# Mutating a nanobody against an archaeal peptidyl-tRNA hydrolase

A glutamate projects from a helix of this archaeal peptidyl-tRNA hydrolase, offering a binder both a negative charge and a short aliphatic stem to lean on. Nearby lie a second helix and a strand whose backbone is available for hydrogen bonding. All structures and binding effects described here are computed, and however plausible, none has been measured.

Target sequence: MNSADDEIKFVVVVRKDLGMGVGKIAGQVGHACSTVVWENPDRVANWFKYGNQKKAILKVQSESELIEIIKKAQAYGIITTIIRDAGKTQIEPNTMTCCGFGPDYSTKLDRLTGHLKLL

Starting nanobody (VHH): QVQLQESGGGLVQAGGSLRLSCAASRSTDGNININWYRQPPGMQRELVATITSDGSTNYADSVKGRFTISRDRARNTVYLQMNSLKPEDTGVYYCNAEKFVGGGLAIILYWGQGTQVTVSS

Co-folded model of the target and the binder:
């Protein structure tokens, strides 16, 4: 399936419905990136060496939409990194704000997230 | 980096027992919950049992009293003892690790590939 020329990328899917400001979004995406690197050094090595740390930042409009993508990721064996925050006004601890997928080959990730729009 | 490998599935008659194993490539002691899920034929994956890092356990109502989750820390392995099996317990059983990082603000999900359990009438 994946060719030697397939790009390696990391996809972060952000919950746009939460109305986070740009600084908060940047922080949450950064959290996903730093976490996956710190916790999975062997799996990210090619992303660093050959993938130039390519990232795609996409959006969904609901938690249920994001959960469905997470479920699909498990069928493909894609590492999933869920990022949580307290939320703005709901006072719901551990609100899922975004989720990182990969790093992995772009062809594989596009099956999972290729229908989503850029943030 | 956590890798999970399930084993112990198979064909068993109703009323019988099986013990599933989930072997982890690294220690699961610190800030890691291990879950067993199952996916019955044609249905969505459902949570069956949880063991938290502190040893607390929780079970789906459909399996309470019949299934027991336990941990062997020396072998980095979590078990699901399944007794009094019913045909409705048939499905692919998946091991899942939830690793909580940064005080729980990040959760990394790791999945095994699954092991088939078939309960014949």

Numbering is sequential along each chain and follows no antibody scheme. In the starting design, the binder's CDR3 loop runs along the target's strand, with Leu105, Ile107 and Leu109 pairing through their backbones with Arg84, Ile82 and Thr80, respectively. The target's glutamate, Glu39, forms a salt bridge with the binder's Lys99 and lies against Val101 and Ile108. Each design is built on, and compared with, the best so far, called the current lead.

## Design 1: Phe100Asp + Ala106Ser

The takeaway for Phe100Asp + Ala106Ser is that predicted binding deteriorates sharply. In the starting CDR3, Phe100 grazes the target's Arg84 and Ala106 rests on Thr35. Both replacements are more polar and may be costly to shield from water, but without a reliable model of the complex the cause is uncertain. Neither is kept.

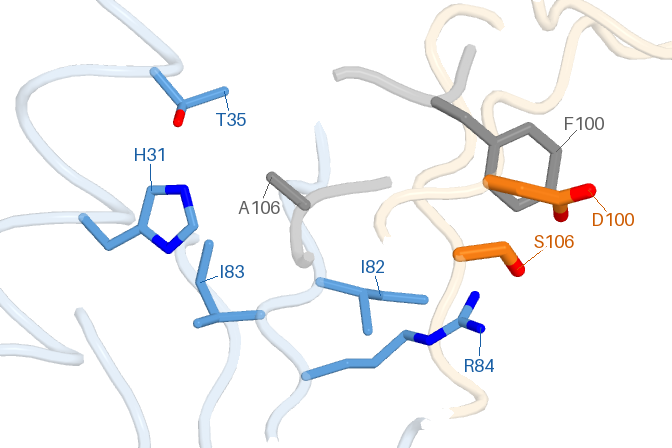
Ala106Ser and Phe100Asp near the target's Thr35 and Arg84, with old side chains in gray, new ones in orange and target residues in blue. Throughout, dashed lines are the polar contacts of just the one model drawn; some don't hold up in repeat predictions, and the text doesn't count them.

## Design 2: Tyr110Thr

Tyr110Thr, applied to the starting design, yields a far looser predicted binder. Tyr110, at the end of CDR3, hydrogen-bonds to the target's Asn40, and the variant has no dependable binding mode. Threonine may be too short to supply a bond that matters in this setting. The starting design remains the current lead.

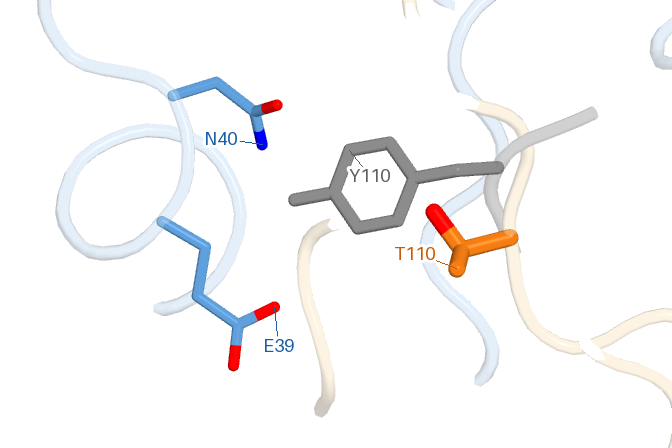
Tyr110Thr beside the target's Glu39 and Asn40.

## Design 3: Val101Thr + Leu109Asn + Tyr110Arg

Once Val101Thr + Leu109Asn + Tyr110Arg is made, the modelled interaction is severely undermined. Val101 and Leu109 provide nonpolar contact, the first with the target's Glu39 and the second with Thr80 and Ile82. Making both polar while replacing the partner of Asn40 leaves no credible complex, and the set is discarded.

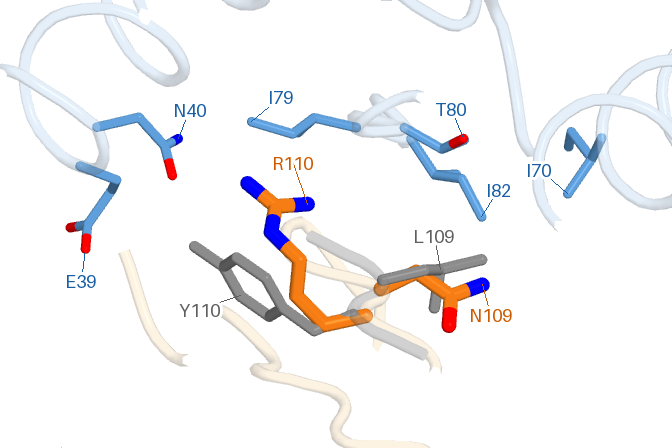
Leu109Asn and Tyr110Arg near the target's Asn40, Thr80 and Ile82.

## Design 4: Ser56Ile + Phe100Met + Leu109Phe

For Ser56Ile + Phe100Met + Leu109Phe, the predicted effect on binding is favorable. Phe109 retains leucine's backbone bond to the target's Thr80 and its contact with Ile82, and the larger ring reaches Gln74. The framework also engages that helix, Tyr37 meeting Gln74 and Gln44 meeting Ala75 and Tyr76. In exchange, Tyr110 loses its bond to Asn40, and Ile107 and Ile108 lose packing against Arg84 and Thr35, respectively.

Position 56, in CDR2, has no persistent target contact either way, and Met100 still only brushes Arg84. Phe109 is thus the likeliest contributor, though it is not tested alone. All three mutations enter the current lead.

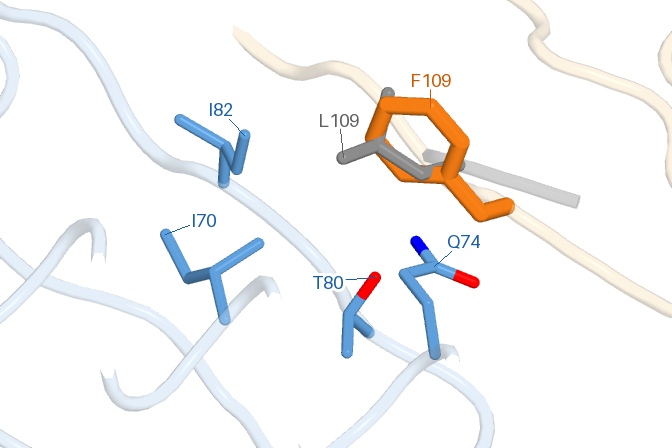
Leu109Phe among the target's Ile70, Gln74, Thr80 and Ile82.

## Design 5: Tyr110Asn

It seems that the Tyr110Asn variant binds much less strongly than the current lead in the prediction. No trustworthy complex emerges, although Tyr110 now only skims the target's Asn40. So faint a contact does not explain the loss. Tyrosine stays.

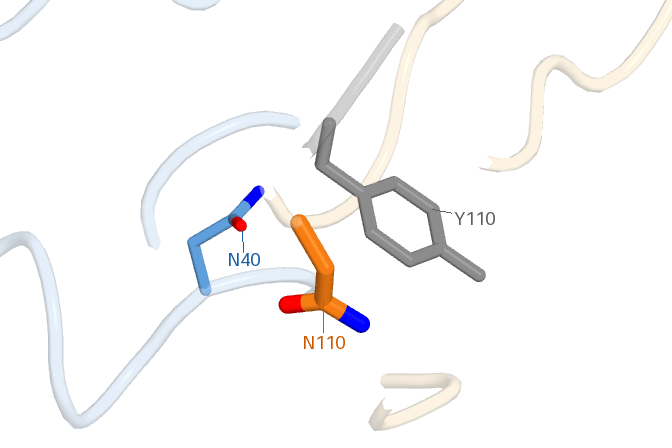
Tyr110Asn next to the target's Asn40.

## Design 6: Lys99Arg + Gly104Phe + Leu105Ile

Computed for Lys99Arg + Gly104Phe + Leu105Ile is far weaker binding. The variant cannot be placed with confidence. Arginine preserves the charge facing the target's Glu39 but changes its geometry. Phenylalanine replaces a flexible glycine beside Arg84, and isoleucine adds a branch close to the backbone where Leu105 pairs with Arg84 and touches Ala86. Any of these could strain the loop, and none is retained.

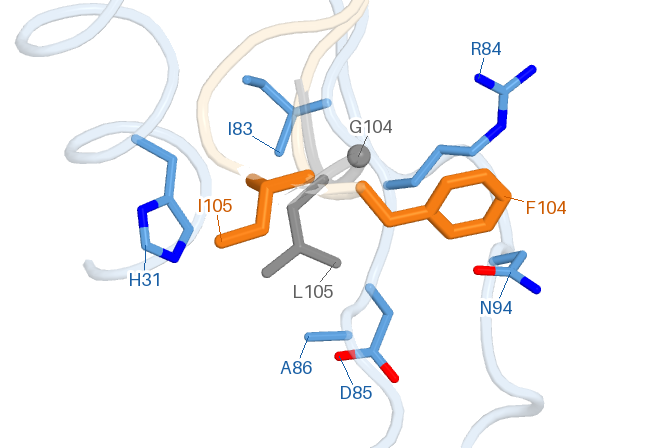
Leu105Ile and Gly104Phe near the target's His31, Arg84 and Ala86.

## Design 7: Val101Gly + Phe109Lys

With Val101Gly + Phe109Lys, predicted binding deteriorates greatly. Glycine removes the side chain that lies against the target's Glu39, while lysine puts a charge where the ring covers Gln74 and Ile82. Lost nonpolar surface plausibly explains why no convincing complex forms. The current lead stands.

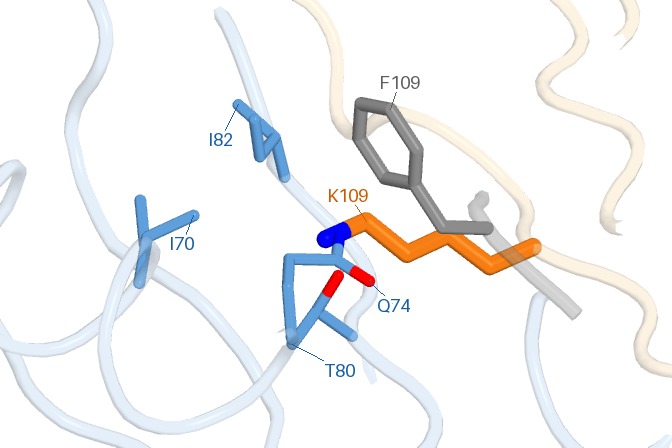
Phe109Lys facing the target's Gln74, Thr80 and Ile82.

## Design 8: Leu105Asn + Ile107Ala + Tyr110Phe

Leu105Asn + Ile107Ala + Tyr110Phe yields a much looser binder in the model. Leu105 and Ile107 pair with the target's Arg84 and Ile82, and their replacements are less inclined to form a strand, which may loosen that pairing. Position 110 also loses its hydroxyl near Asn40. The binding mode is unresolved, and all three are dropped.

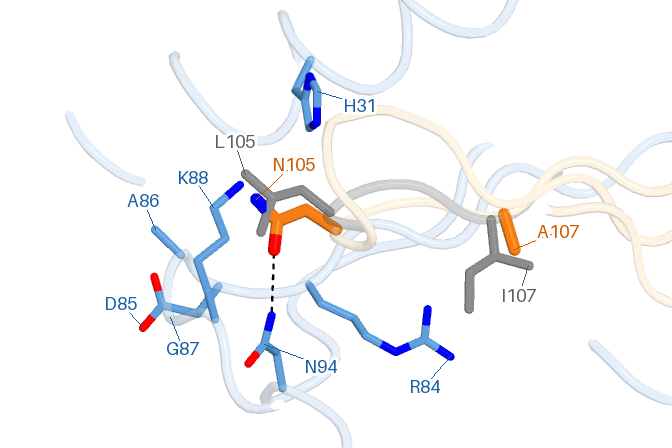
Leu105Asn and Ile107Ala near the target's His31, Arg84 and Ala86.

## Design 9: Ile108Thr + Phe109Leu

Once Ile108Thr + Phe109Leu is introduced, the predicted interaction is badly undermined. Ile108 nestles against the target's Val36, Glu39 and Ile79, a largely nonpolar setting that probably suits threonine poorly. Leucine meanwhile removes the ring that reaches Gln74. No reliable complex remains to separate these effects, and the pair is rejected.

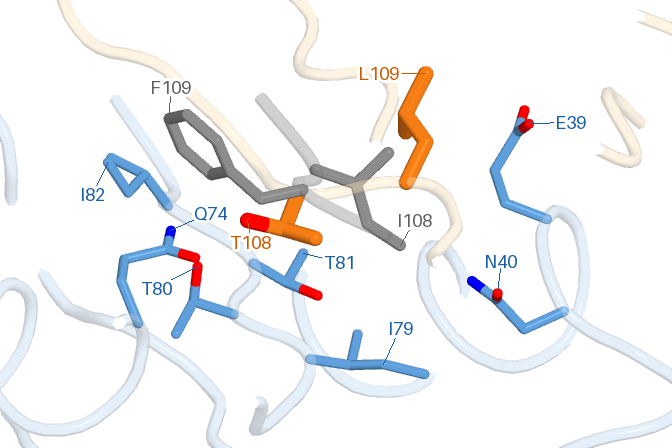
Ile108Thr and Phe109Leu near the target's Glu39, Gln74, Ile79 and Ile82.

## Design 10: Asn96Gln + Leu105Tyr

The computed verdict on Asn96Gln + Leu105Tyr is favorable for binding. At the base of CDR3, Asn96 scarcely reaches the target's Gln74, whereas glutamine, one methylene longer, hydrogen-bonds to it. Tyr105 keeps the backbone bond to Arg84 but trades leucine's contact with Ala86 for the helix, lying against His31 and hydrogen-bonding to Thr35.

Elsewhere, the binder's Ala106 eases away from Thr35 and Gln1 gains contact with Asn40. Either mutation could account for the improvement, and both join the current lead.

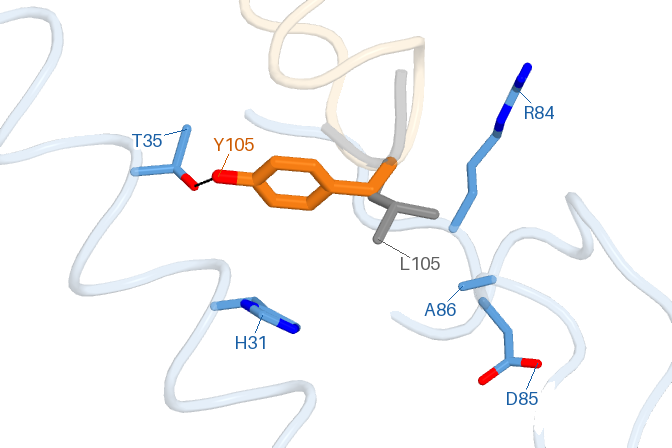
Leu105Tyr among the target's His31, Thr35, Arg84 and Ala86.

## Design 11: Tyr105Phe + Phe109Tyr + Tyr110Asn

The Tyr105Phe + Phe109Tyr + Tyr110Asn variant appears, by prediction, to bind far less strongly than the current lead. The nanobody adopts a different pose, in which positions 105 and 109 lose their backbone bonds to the target's strand. Phe105 lies against Lys24, Gln28, Ile83 and Asp85, Tyr109 hydrogen-bonds to Glu39, and position 110 exchanges contact with Arg43 for a slight approach to Gln74 and Ile82. The rearrangement cannot be assigned to one mutation, and none is kept.

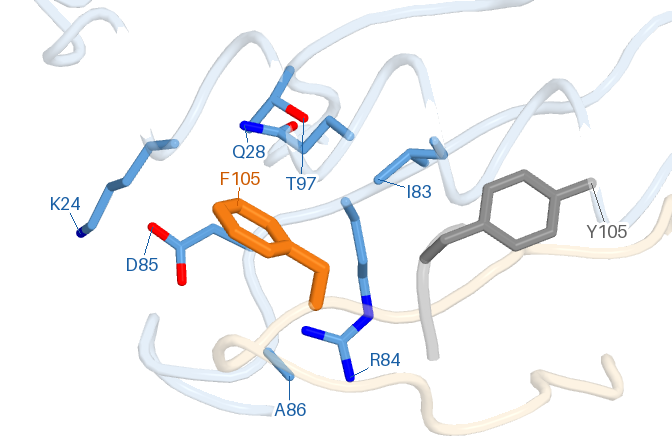
Tyr105Phe near the target's Lys24, Gln28, Ile83 and Asp85, with the earlier binder laid onto this design's pose.

## Design 12: Lys99Gly + Ala106Leu + Tyr110Phe

Much weaker binding is computed for Lys99Gly + Ala106Leu + Tyr110Phe. Glycine abolishes the salt bridge to the target's Glu39. Leucine may crowd the space by Thr35, Ile82 and Ile83, which alanine touches lightly, and the ring against Arg43 loses its hydroxyl. These remain conjectures without a well-defined complex, and the current lead is unchanged.

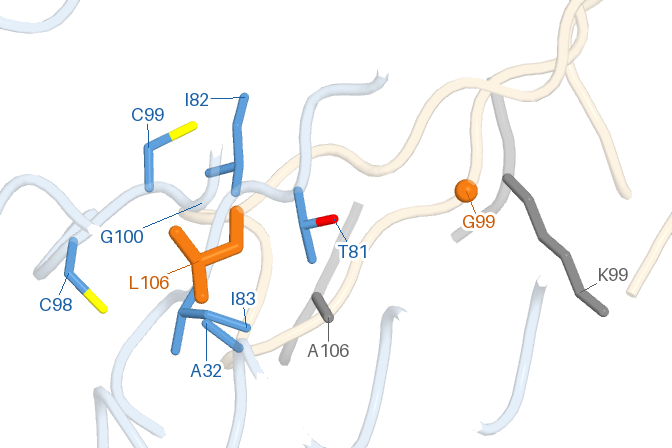
Ala106Leu and Lys99Gly, shown with the target's Ala32, Thr81, Ile82 and Ile83.

## Design 13: Tyr105Leu + Phe109Leu

The takeaway for Tyr105Leu + Phe109Leu is a steep decline in predicted binding. Both leucines keep their backbone bonds, but Leu105 leaves the target's His31 and Thr35 for Arg84 and Ala86, and Leu109 falls short of Gln74. The binder's Tyr37 and Gln44 also let go of the helix bearing Gln74. Renewed contacts from Ile108 to Thr35 and from Tyr110 to Asn40 evidently do not compensate, so both rings stay.

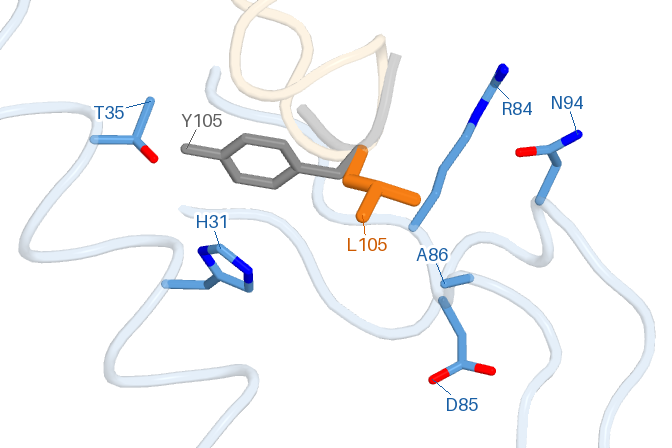
Tyr105Leu near the target's His31, Thr35, Arg84 and Ala86.

## Design 14: Met100Phe + Phe109Leu

Met100Phe + Phe109Leu, applied to the current lead, yields a far looser predicted binder. Phe100 merely grazes the target's Arg84, where methionine has no lasting contact. Leu109 again misses Gln74, and Tyr37 and Gln44 again disengage, while Ile108 regains Thr35 and Tyr110 regains Asn40. Since this pattern recurs with Tyr105 intact, the ring at 109 probably helps seat the framework against the helix. Neither reversion is adopted.

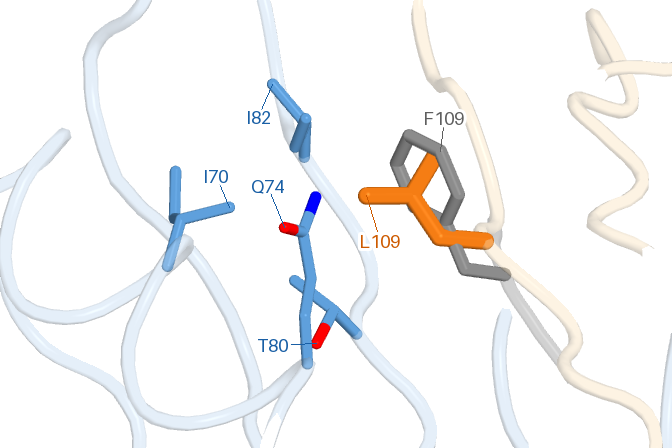
Phe109Leu beside the target's Gln74, Thr80 and Ile82.

## Design 15: Tyr110Thr

Once Tyr110Thr is made in the current lead, the predicted interaction is strengthened. Tyrosine's packing against the target's Arg43 gives way to glancing contacts with Asn40 and Ile79, and the binder's Gln1 stops packing against Asn40. These changes do not explain the gain.

The same mutation fares far worse in Design 2, where it removes a hydrogen bond to Asn40 that is already absent here. Yet asparagine also fares badly without that bond at stake, so small size is not enough. Threonine's preference for extended backbone may help. It is carried forward.

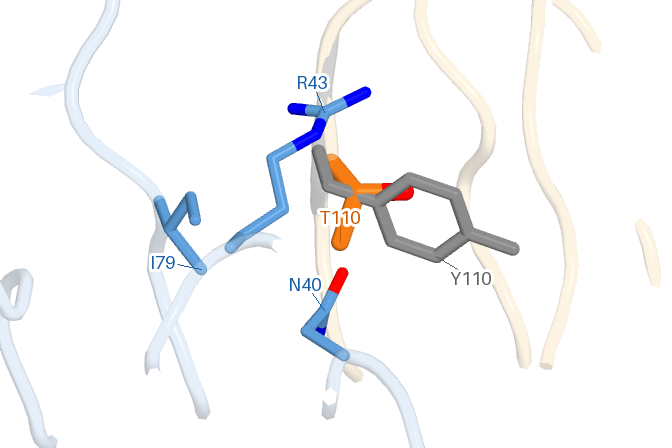
Tyr110Thr near the target's Asn40, Arg43 and Ile79.

## Design 16: Tyr105Phe

For Tyr105Phe alone, the predicted effect on binding is about neutral. Phenylalanine gives up the hydrogen bond to the target's Thr35 but preserves the contact with His31 and the backbone bond to Arg84. The hydroxyl therefore seems to add little. With no clear gain, the current lead keeps tyrosine.

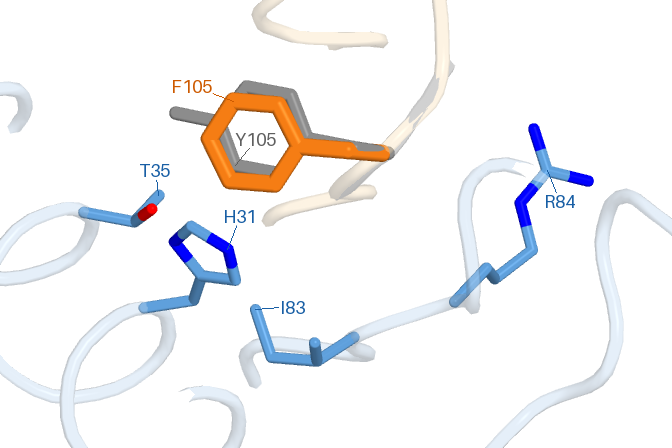
Tyr105Phe beside the target's His31, Thr35, Ile83 and Arg84.

## The resulting nanobody

Design 15 is the best overall, carrying Ser56Ile + Asn96Gln + Phe100Met + Leu105Tyr + Leu109Phe + Tyr110Thr. Its interface is modelled with confidence, and its predicted binding is far better than that of the starting design.

Final sequence: QVQLQESGGGLVQAGGSLRLSCAASRSTDGNININWYRQPPGMQRELVATITSDGITNYADSVKGRFTISRDRARNTVYLQMNSLKPEDTGVYYCQAEKMVGGGYAIIFTWGQGTQVTVSS

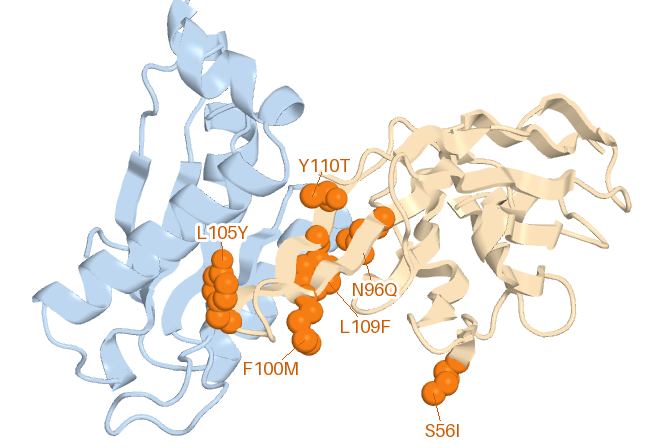
The whole final complex, with the target in pale blue, the binder in pale orange and side chains that differ from the start as orange spheres.

## What the target wants from a binder

The predictions favor a CDR3 whose positions 105, 107 and 109 pair with the target's strand from Thr80 to Arg84, while side chains reach the neighboring helices. Position 105 suits an aromatic ring against His31, with or without a hydroxyl. Position 109 suits phenylalanine across Gln74, Thr80 and Ile82, accompanied by Gln96 bonding to Gln74 and by the framework's Tyr37, Gln44, Arg45 and Trp111 around that helix. At Glu39, the favored arrangement retains Lys99 for charge and Val101 and Ile108 for nonpolar packing, although none is varied alone.

The predictions disfavor leucine or polar residues at 109, polar or truncated replacements at 101, 107 and 108, and added bulk at 104 or 106, with the caution that all come from combined mutations. Position 110 depends on context: threonine is favored once the other interface changes are in place, but should be avoided in the starting design, where tyrosine still bonds to Asn40.